The target is a heavy-metal-associated domain-containing protein from Bacteroidota.

Target sequence: MRCLFFILLASSCSLGYCQKNKFDTLFIQTSALCQDCKQRIESSLNNQRGVKYAELDLDTKVAICVYRPAKNTASCLRLAVAKVGYDADDVKAYPEAVLLLPKCCQPGGH

Starting nanobody binder, with residues numbered sequentially along the chain: EVQLVESGGGVVQPGGSLRLSCVASRIILSKRVMAWYRQTPGNQRDWLATILKSGKIIYADSVKGRFTVSRDNAKNTVYLQMNSLRPEDTALYYCRDETTKYWGQGTLVTVSS

Predicted structure:
């Protein structure tokens, strides 16, 4: 490959590579209830494109996600949480995913 | 009212070191997600590092290995230790409370001979 020089006119390819440190921080309010919920949400978010790091605070149920807006969107990150069975802001958990959760992680757990 | 005050900026030669401080009032920094950013004229603010409530620190690749974040809960202060400074590190440096999106006032770092 030949990033800057191969980019030829440099400007177009260089612009893409010059944005590599462009990051945003997303806070997602979730329905997490327990340590297992935290692990599932963090695993789902940390496997998304452009995510540098994600962690859920069980006290607030808020997931923090440091990510690259050029590679992913807040909407897609919320969906990643919903697809593993948890509400993510206004996005509702996928019902089929909720049914696969342990009882302690389901609505009304215990 | 909440205030974040950065300090420790100055003029330093290439290869030198500086330690920046971010002191907060009316909030407890250990209960916040805090981050360091920098800005050069005409550009957007670049993210440098984030410290989570847990104490986990995430670094931008451009500064990993040269910059270190730490937190002193007793002094309600977050630090940015900058080593092996380069002219491209010249910028206005900010700390930010990522929960409230509140910015500090910034401290200027100039790396030049």
């Amino acid at each position: 490959m030949r990033c800057l020089f191969f980019i030829l006119l440099a400007s177009s390819c260089s612009l893409g590579y010059c944005q590599k440190n462009k990051f945003d921080t997303l806070f997602i309010q979730t329905s997490a209830l327990c340590q297992d919920c935290k692990q599932r949400i963090e695993s789902s978010l940390n496997n998304q494109r452009g995510v540098k790091y994600a962690e859920l605070d069980l006290d607030t149920k808020v997931a923090i996600c440091v990510y690259r807006p050029a590679k992913n969107t807040a909407s897609c990150l919320r969906l990643a949480v919903a697809k593993v069975g948890y509400d993510a802001d206004d996005v509702k958990a996928y019902p089929e995913a909720v049914l696969l959760l342990p009882k302690c992680c389901q609505p009304g757990g215990h | 009212e909440v205030q974040l005050v950065e300090s420790g900026g100055g003029v330093v030669q290439p290869g030198g070191s500086l330690r920046l401080s971010c002191v907060a009032s009316r909030i407890i920094l250990s209960k916040r997600v805090m981050a360091w950013y920098r800005q050069t004229p005409g550009n957007q603010r670049d993210w440098l590092a984030t410290i989570l409530k847990s104490g986990k620190i995430i670094y931008a690749d451009s500064v990993k290995g040269r910059f270190t974040v730490s937190r002193d809960n007793a002094k309600n202060t977050v630090y940015l230790q900058m080593n092996s400074l380069r002219p491209e590190d010249t910028a206005l440096y900010y700390c930010r409370d990522e929960t409230t999106k509140y910015w500090g006032q910034g401290t200027l770092v100039t790396v030049s001979s």

All structures and binding effects described here are computed rather than measured, and the predictions may be mistaken.

The first variant carries Thr100Tyr in the binder's CDR3 and ranks lower than the starting design. Thr100 has no stable contact with the target, and with tyrosine the complex cannot be modelled reliably, so the contacts offer no explanation.

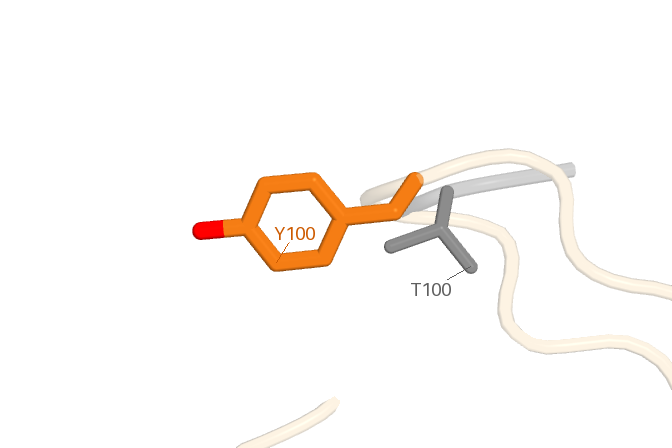
Thr100Tyr, with the old side chain in gray and the new one in orange; target residues, blue in these close-ups, are too distant to appear here. Only one of the repeated predictions is pictured each time, with dashes for its possible hydrogen bonds; the text counts only contacts that most of the models share.

Thr50Leu, in CDR2, underperforms the starting design in silico. The threonine only grazes target Val66, and the leucine variant has no dependable binding geometry. There may be little room here for a larger side chain.

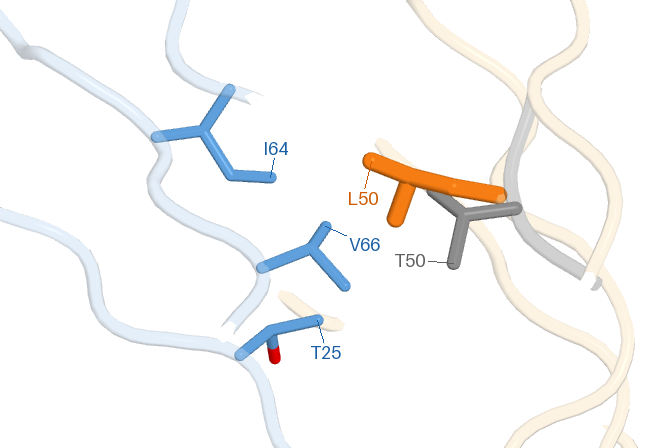
Thr50Leu beside target Thr25, Ile64 and Val66.

With Glu98Asp in CDR3, predicted binding is sharply reduced. Glu98 rests against target Phe27, whereas the aspartate variant cannot be placed with confidence. Aspartate keeps the charge but is one methylene shorter, suggesting that reach toward the aromatic ring matters.

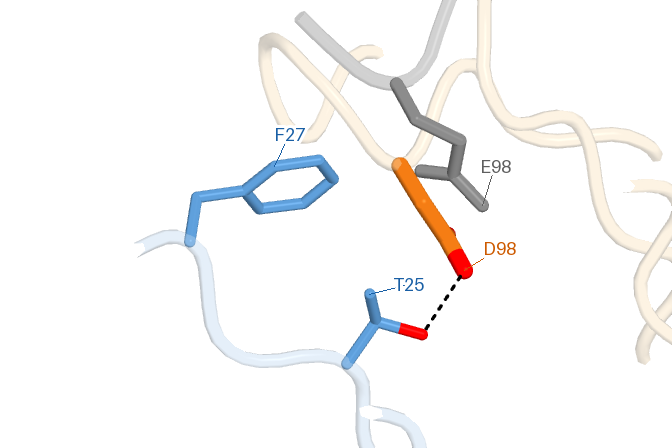
Glu98Asp with target Thr25 and Phe27.

Tyr59Trp, in CDR2, leaves predicted binding essentially unchanged. Tyr59 makes a backbone hydrogen bond to target Lys52, which the tryptophan only brushes, and binder Leu52 and Ser54 lose their contacts with target Glu55. These losses do not register in the ranking, and the starting design is retained.

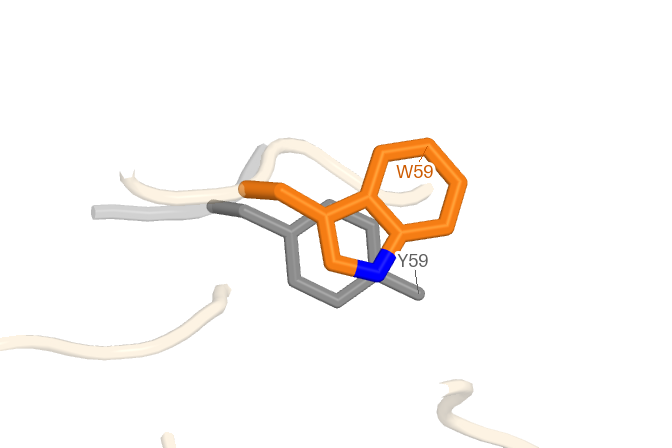
Tyr59Trp, with no target residue near enough to be drawn.

The CDR2 change Lys56Phe is computed to be strongly unfavorable. Lys56 lies against target Tyr53, and the phenylalanine variant yields no trustworthy complex. A flexible chain with a charged tip may suit this spot better than a rigid hydrophobic ring, particularly with the acidic target Glu55 nearby.

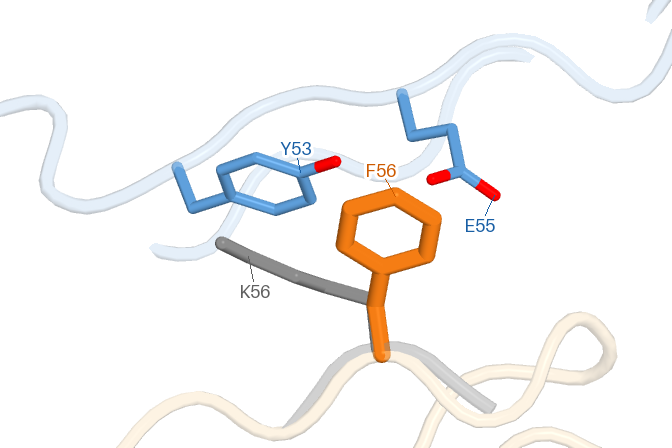
Lys56Phe, overlaid on the earlier design's pose, with target Tyr53 and Glu55.

Glu98Ile ranks far lower than the starting design. Glutamate's contact with target Phe27 gives way to an uncertain binding mode. Hydrophobicity alone is evidently not enough next to this ring, and isoleucine, like aspartate, may lack the necessary length.

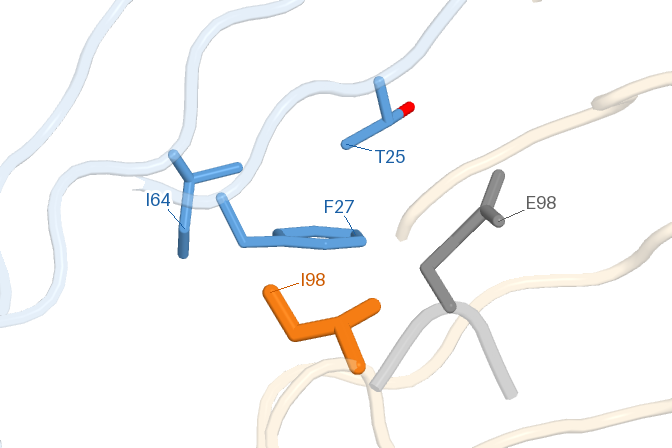
Glu98Ile with target Thr25, Phe27 and Ile64.

Leu52Phe, in CDR2, is far superior by the score and becomes the best design so far. The phenylalanine meets the same target strand residues as the leucine: Tyr53, Glu55 and Ile64. Its broader, flat ring probably covers this largely nonpolar patch more completely. Nearby, binder Ile58 exchanges its contact with target Lys52 for one with Val66.

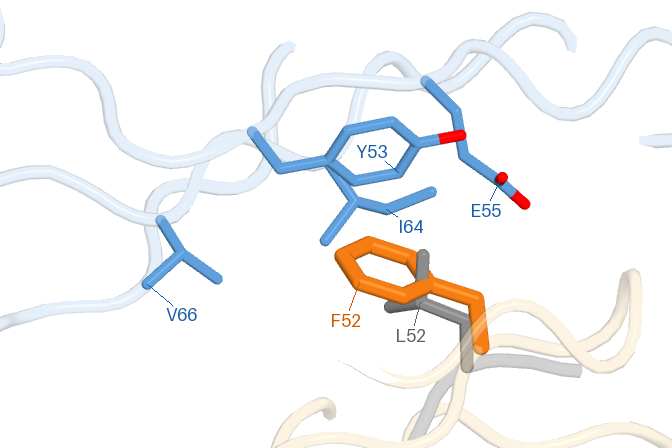
Leu52Phe with target Tyr53, Glu55, Ile64 and Val66.

Added to the Phe52 design, the CDR3 change Thr99Ile reduces predicted binding. Threonine and isoleucine both sit against target Phe27, so the more hydrophobic side chain finds no new partner. The contacts do not account for the decline.

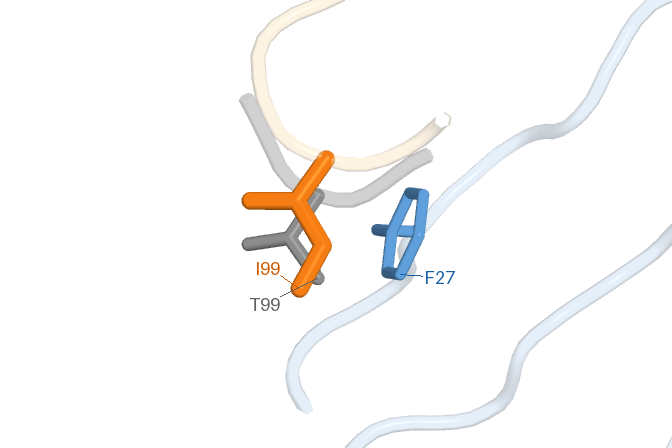
Thr99Ile next to target Phe27.

A variant combining Phe52Lys, Lys56Trp and Glu98His underperforms the best design so far by a wide margin. In the parent, Phe52 covers target Tyr53, Glu55 and Ile64, Lys56 leans on Tyr53, and Glu98 meets Thr25 and Phe27. The variant has no reliable placement on the target. Putting a charge on the patch under Phe52 is plausibly costly, but the effects of the three changes cannot be separated.

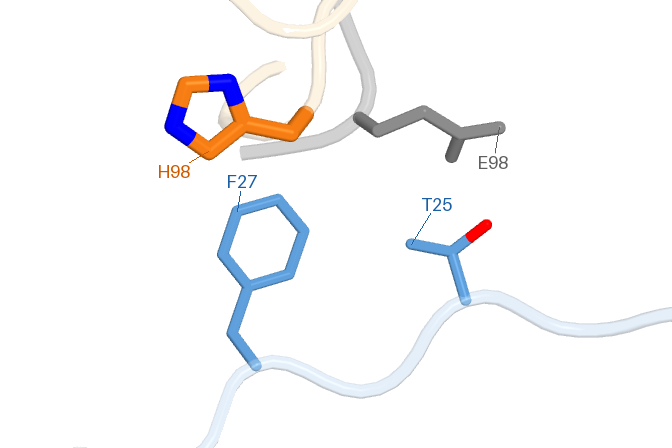
Glu98His, with the variant overlaid on the earlier design's pose, near target Thr25 and Phe27.

Together, Ile58Val in CDR2 and Glu98Gln and Thr100Tyr in CDR3 improve predicted binding, and all three are carried forward. Position 58 keeps target Tyr53 and trades Val66 for Lys52. Gln98, as long as glutamate but neutral, keeps Phe27 and loses Thr25, while Tyr100 just reaches target Thr60.

The surrounding interface also shifts. Binder Lys53 gains a salt bridge to target Asp59, binder Ser54 gains a backbone hydrogen bond to Glu55, and framework Asp61 moves its salt bridge from target Lys52 to Arg68. Binder Val33 and Trp47 lose contact with target Phe27 and Lys52, respectively. No single change can be credited, and since Thr100Tyr alone ranks lower in the starting design, its effect may depend on context.

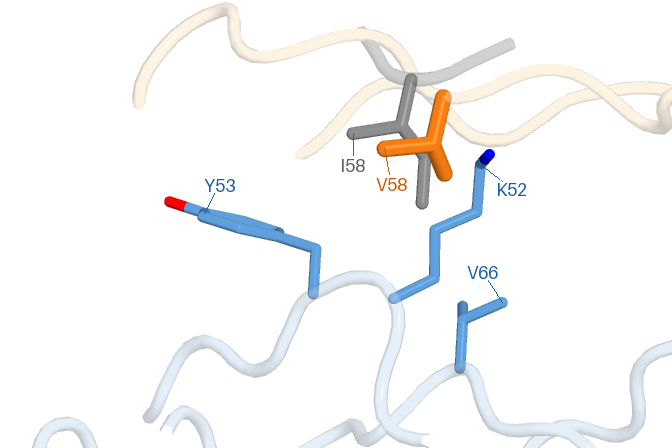
Ile58Val with target Lys52, Tyr53 and Val66.

Lys101Arg, in CDR3, ranks higher and gives the new best design so far. Both side chains lie against target Phe27, but arginine's planar guanidinium group may pair better with an aromatic face. The neighboring binder Tyr100 also settles more firmly onto target Thr60, which could contribute.

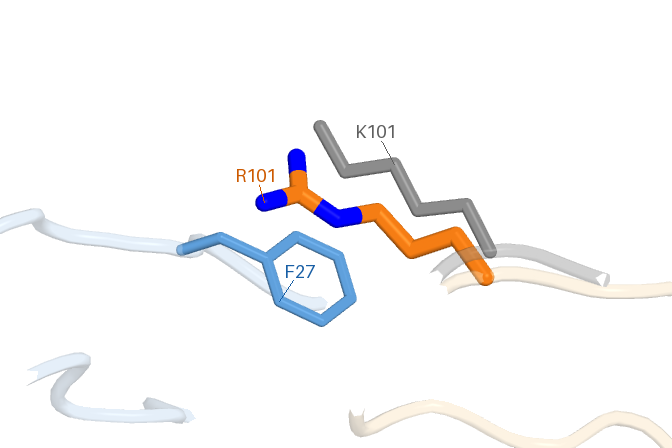
Lys101Arg beside target Phe27.

The reversion Phe52Leu is far inferior by the score. Phenylalanine spans target Tyr53, Glu55 and Ile64, whereas with leucine the binder's position becomes uncertain. Leucine does reach these residues in the starting design, but both direct comparisons strongly favor the aromatic ring.

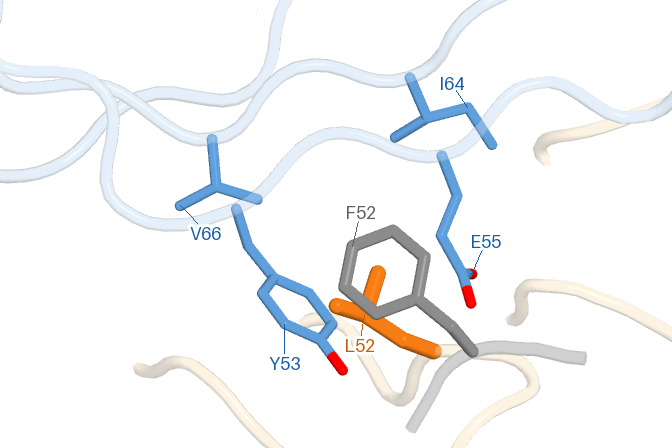
Phe52Leu with target Tyr53, Glu55, Ile64 and Val66.

Thr50Leu, now made in the Arg101 design, is computed to be unfavorable. Where threonine skims target Val66, leucine skims Thr25, Ile64 and Val66 without fitting snugly against any of them. Binder Asp61 gains a contact with target Phe23. As in the starting design, the extra bulk seems poorly accommodated.

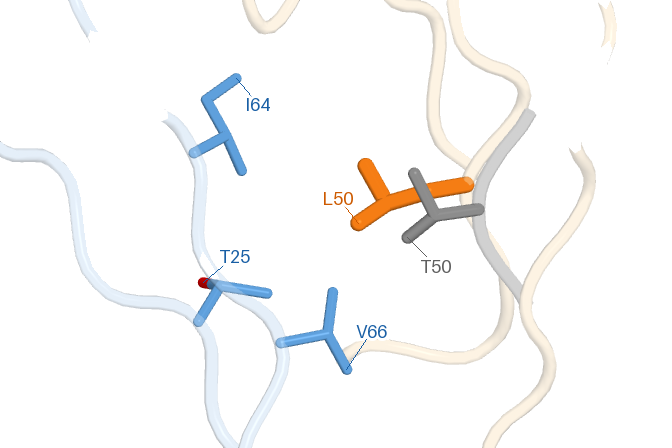
Thr50Leu in the Arg101 design, with target Thr25, Ile64 and Val66.

Predicted binding falls steeply with Phe52Ala. The methyl group loses target Ile64 and makes only glancing contact with Tyr53 and Glu55. Binder Lys53 and Ser54 lose their backbone hydrogen bonds to Glu55, and Lys53 no longer lies against target Asp57. New contacts from binder Tyr37, Trp47 and Thr50, to target Thr25, Lys52 and Tyr53 respectively, do not compensate. The ring therefore appears both to cover the patch and to hold the adjacent loop in position.

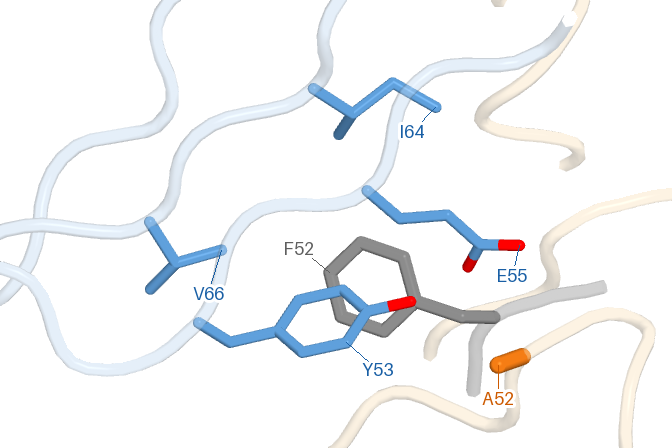
Phe52Ala with target Tyr53, Glu55, Ile64 and Val66.

Tyr59His ranks about level with the best design so far and is not adopted. By this stage Tyr59 has only marginal contact with target Phe23 and Lys52, and histidine retains just the light touch on Lys52. Together with the tryptophan result, this suggests that the type of ring matters little here.

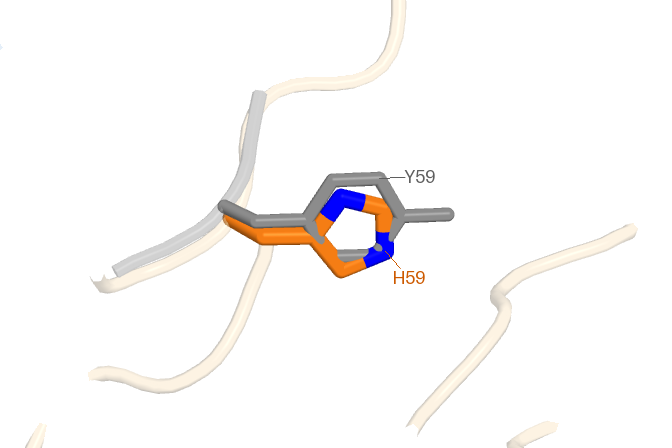
Tyr59His, with no target residue within drawing distance.

The combination of Thr50Tyr, Tyr59Phe and the CDR3 change Arg96Glu underperforms in silico. Tyr50 hydrogen-bonds to target Thr25 and presses against Thr25 and Val66, a fuller contact than threonine makes. Phe59 brushes target Phe23 and Lys52 as tyrosine does, and Glu96 gives up arginine's faint contact with Phe27.

Elsewhere, the salt bridge from binder Asp46 to target Lys22 disappears, as do the contacts of binder Gln98 with Phe27 and Tyr100 with Thr60. A bulky residue at position 50 may gain local contacts at the expense of others, although the charge reversal at position 96 could equally be responsible.

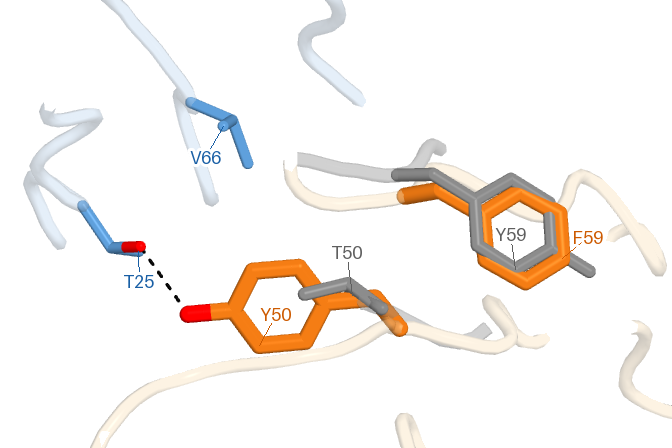
Thr50Tyr and Tyr59Phe, with target Thr25 and Val66.

Val58Leu has no appreciable effect on predicted binding, and valine stays. Leucine keeps valine's contacts with target Lys52 and Tyr53 and also reaches Val66. The added contact brings no evident benefit, so this position seems to accept aliphatic side chains of somewhat different sizes.

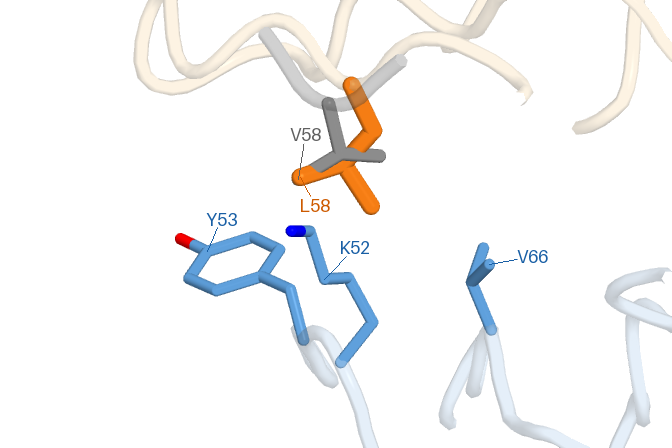
Val58Leu with target Lys52, Tyr53 and Val66.

A variant with Phe52Leu, Tyr59Leu and Arg101Ile ranks far lower than the best design so far. It replaces the ring on target Tyr53, Glu55 and Ile64, the tyrosine loosely touching Phe23 and Lys52, and the arginine on Phe27, and no credible complex emerges. Phe52Leu alone causes a large decline and could explain this one, so little can be concluded about the other two changes.

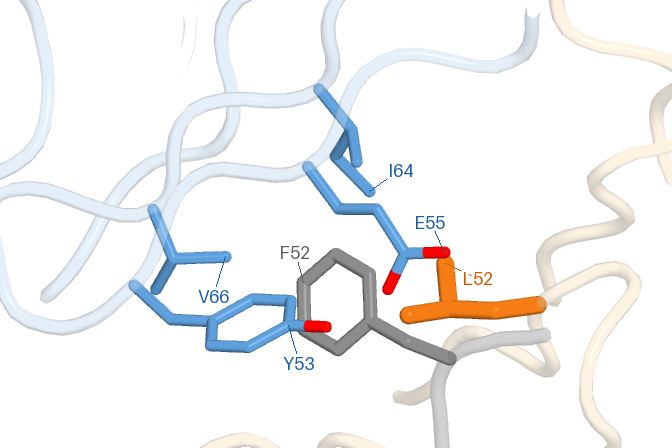
Phe52Leu in the three-change variant, with target Tyr53, Glu55, Ile64 and Val66.

The best design overall carries Leu52Phe, Ile58Val, Glu98Gln, Thr100Tyr and Lys101Arg. It ranks far higher than the starting design, and its interface is predicted with confidence.

Final sequence: EVQLVESGGGVVQPGGSLRLSCVASRIILSKRVMAWYRQTPGNQRDWLATIFKSGKIVYADSVKGRFTVSRDNAKNTVYLQMNSLRPEDTALYYCRDQTYRYWGQGTLVTVSS

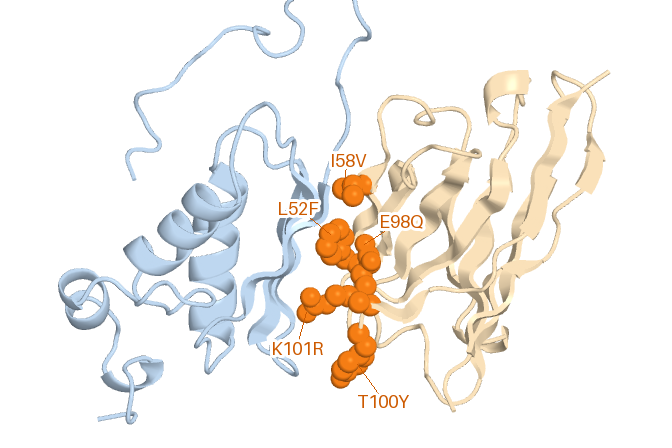
The final complex, with the target in pale blue, the binder in pale orange and the side chains that differ from the start as orange spheres.

The predictions favor a binder that covers the target's strands with CDR2 and meets target Phe27 with CDR3. The clearest preference is for phenylalanine at binder position 52, over target Tyr53, Glu55 and Ile64. Beside it, binder Lys56 and an aliphatic residue at position 58 lie against Tyr53. Target Phe27 is best served by long polar side chains, with glutamine or glutamate at binder position 98 and arginine at 101. Binder Tyr100 reaches target Thr60, though it is supported only in combination with other changes.

Polar contacts surround this core in the final model: binder Lys53 pairs with target Asp57 and Asp59, Ser54 with Glu55, Asp46 with Lys22, and Asp61 with Arg68. Framework Trp47 covers target Phe23 and Val66, and CDR1 Val33 meets target Ile64.

The predictions disfavor leucine or alanine at binder position 52, phenylalanine at 56, aspartate or isoleucine at 98, isoleucine at 99, and the larger replacements tested for Thr50. Exchanging rings at position 59 makes little difference, and additional contacts do not by themselves improve predicted binding.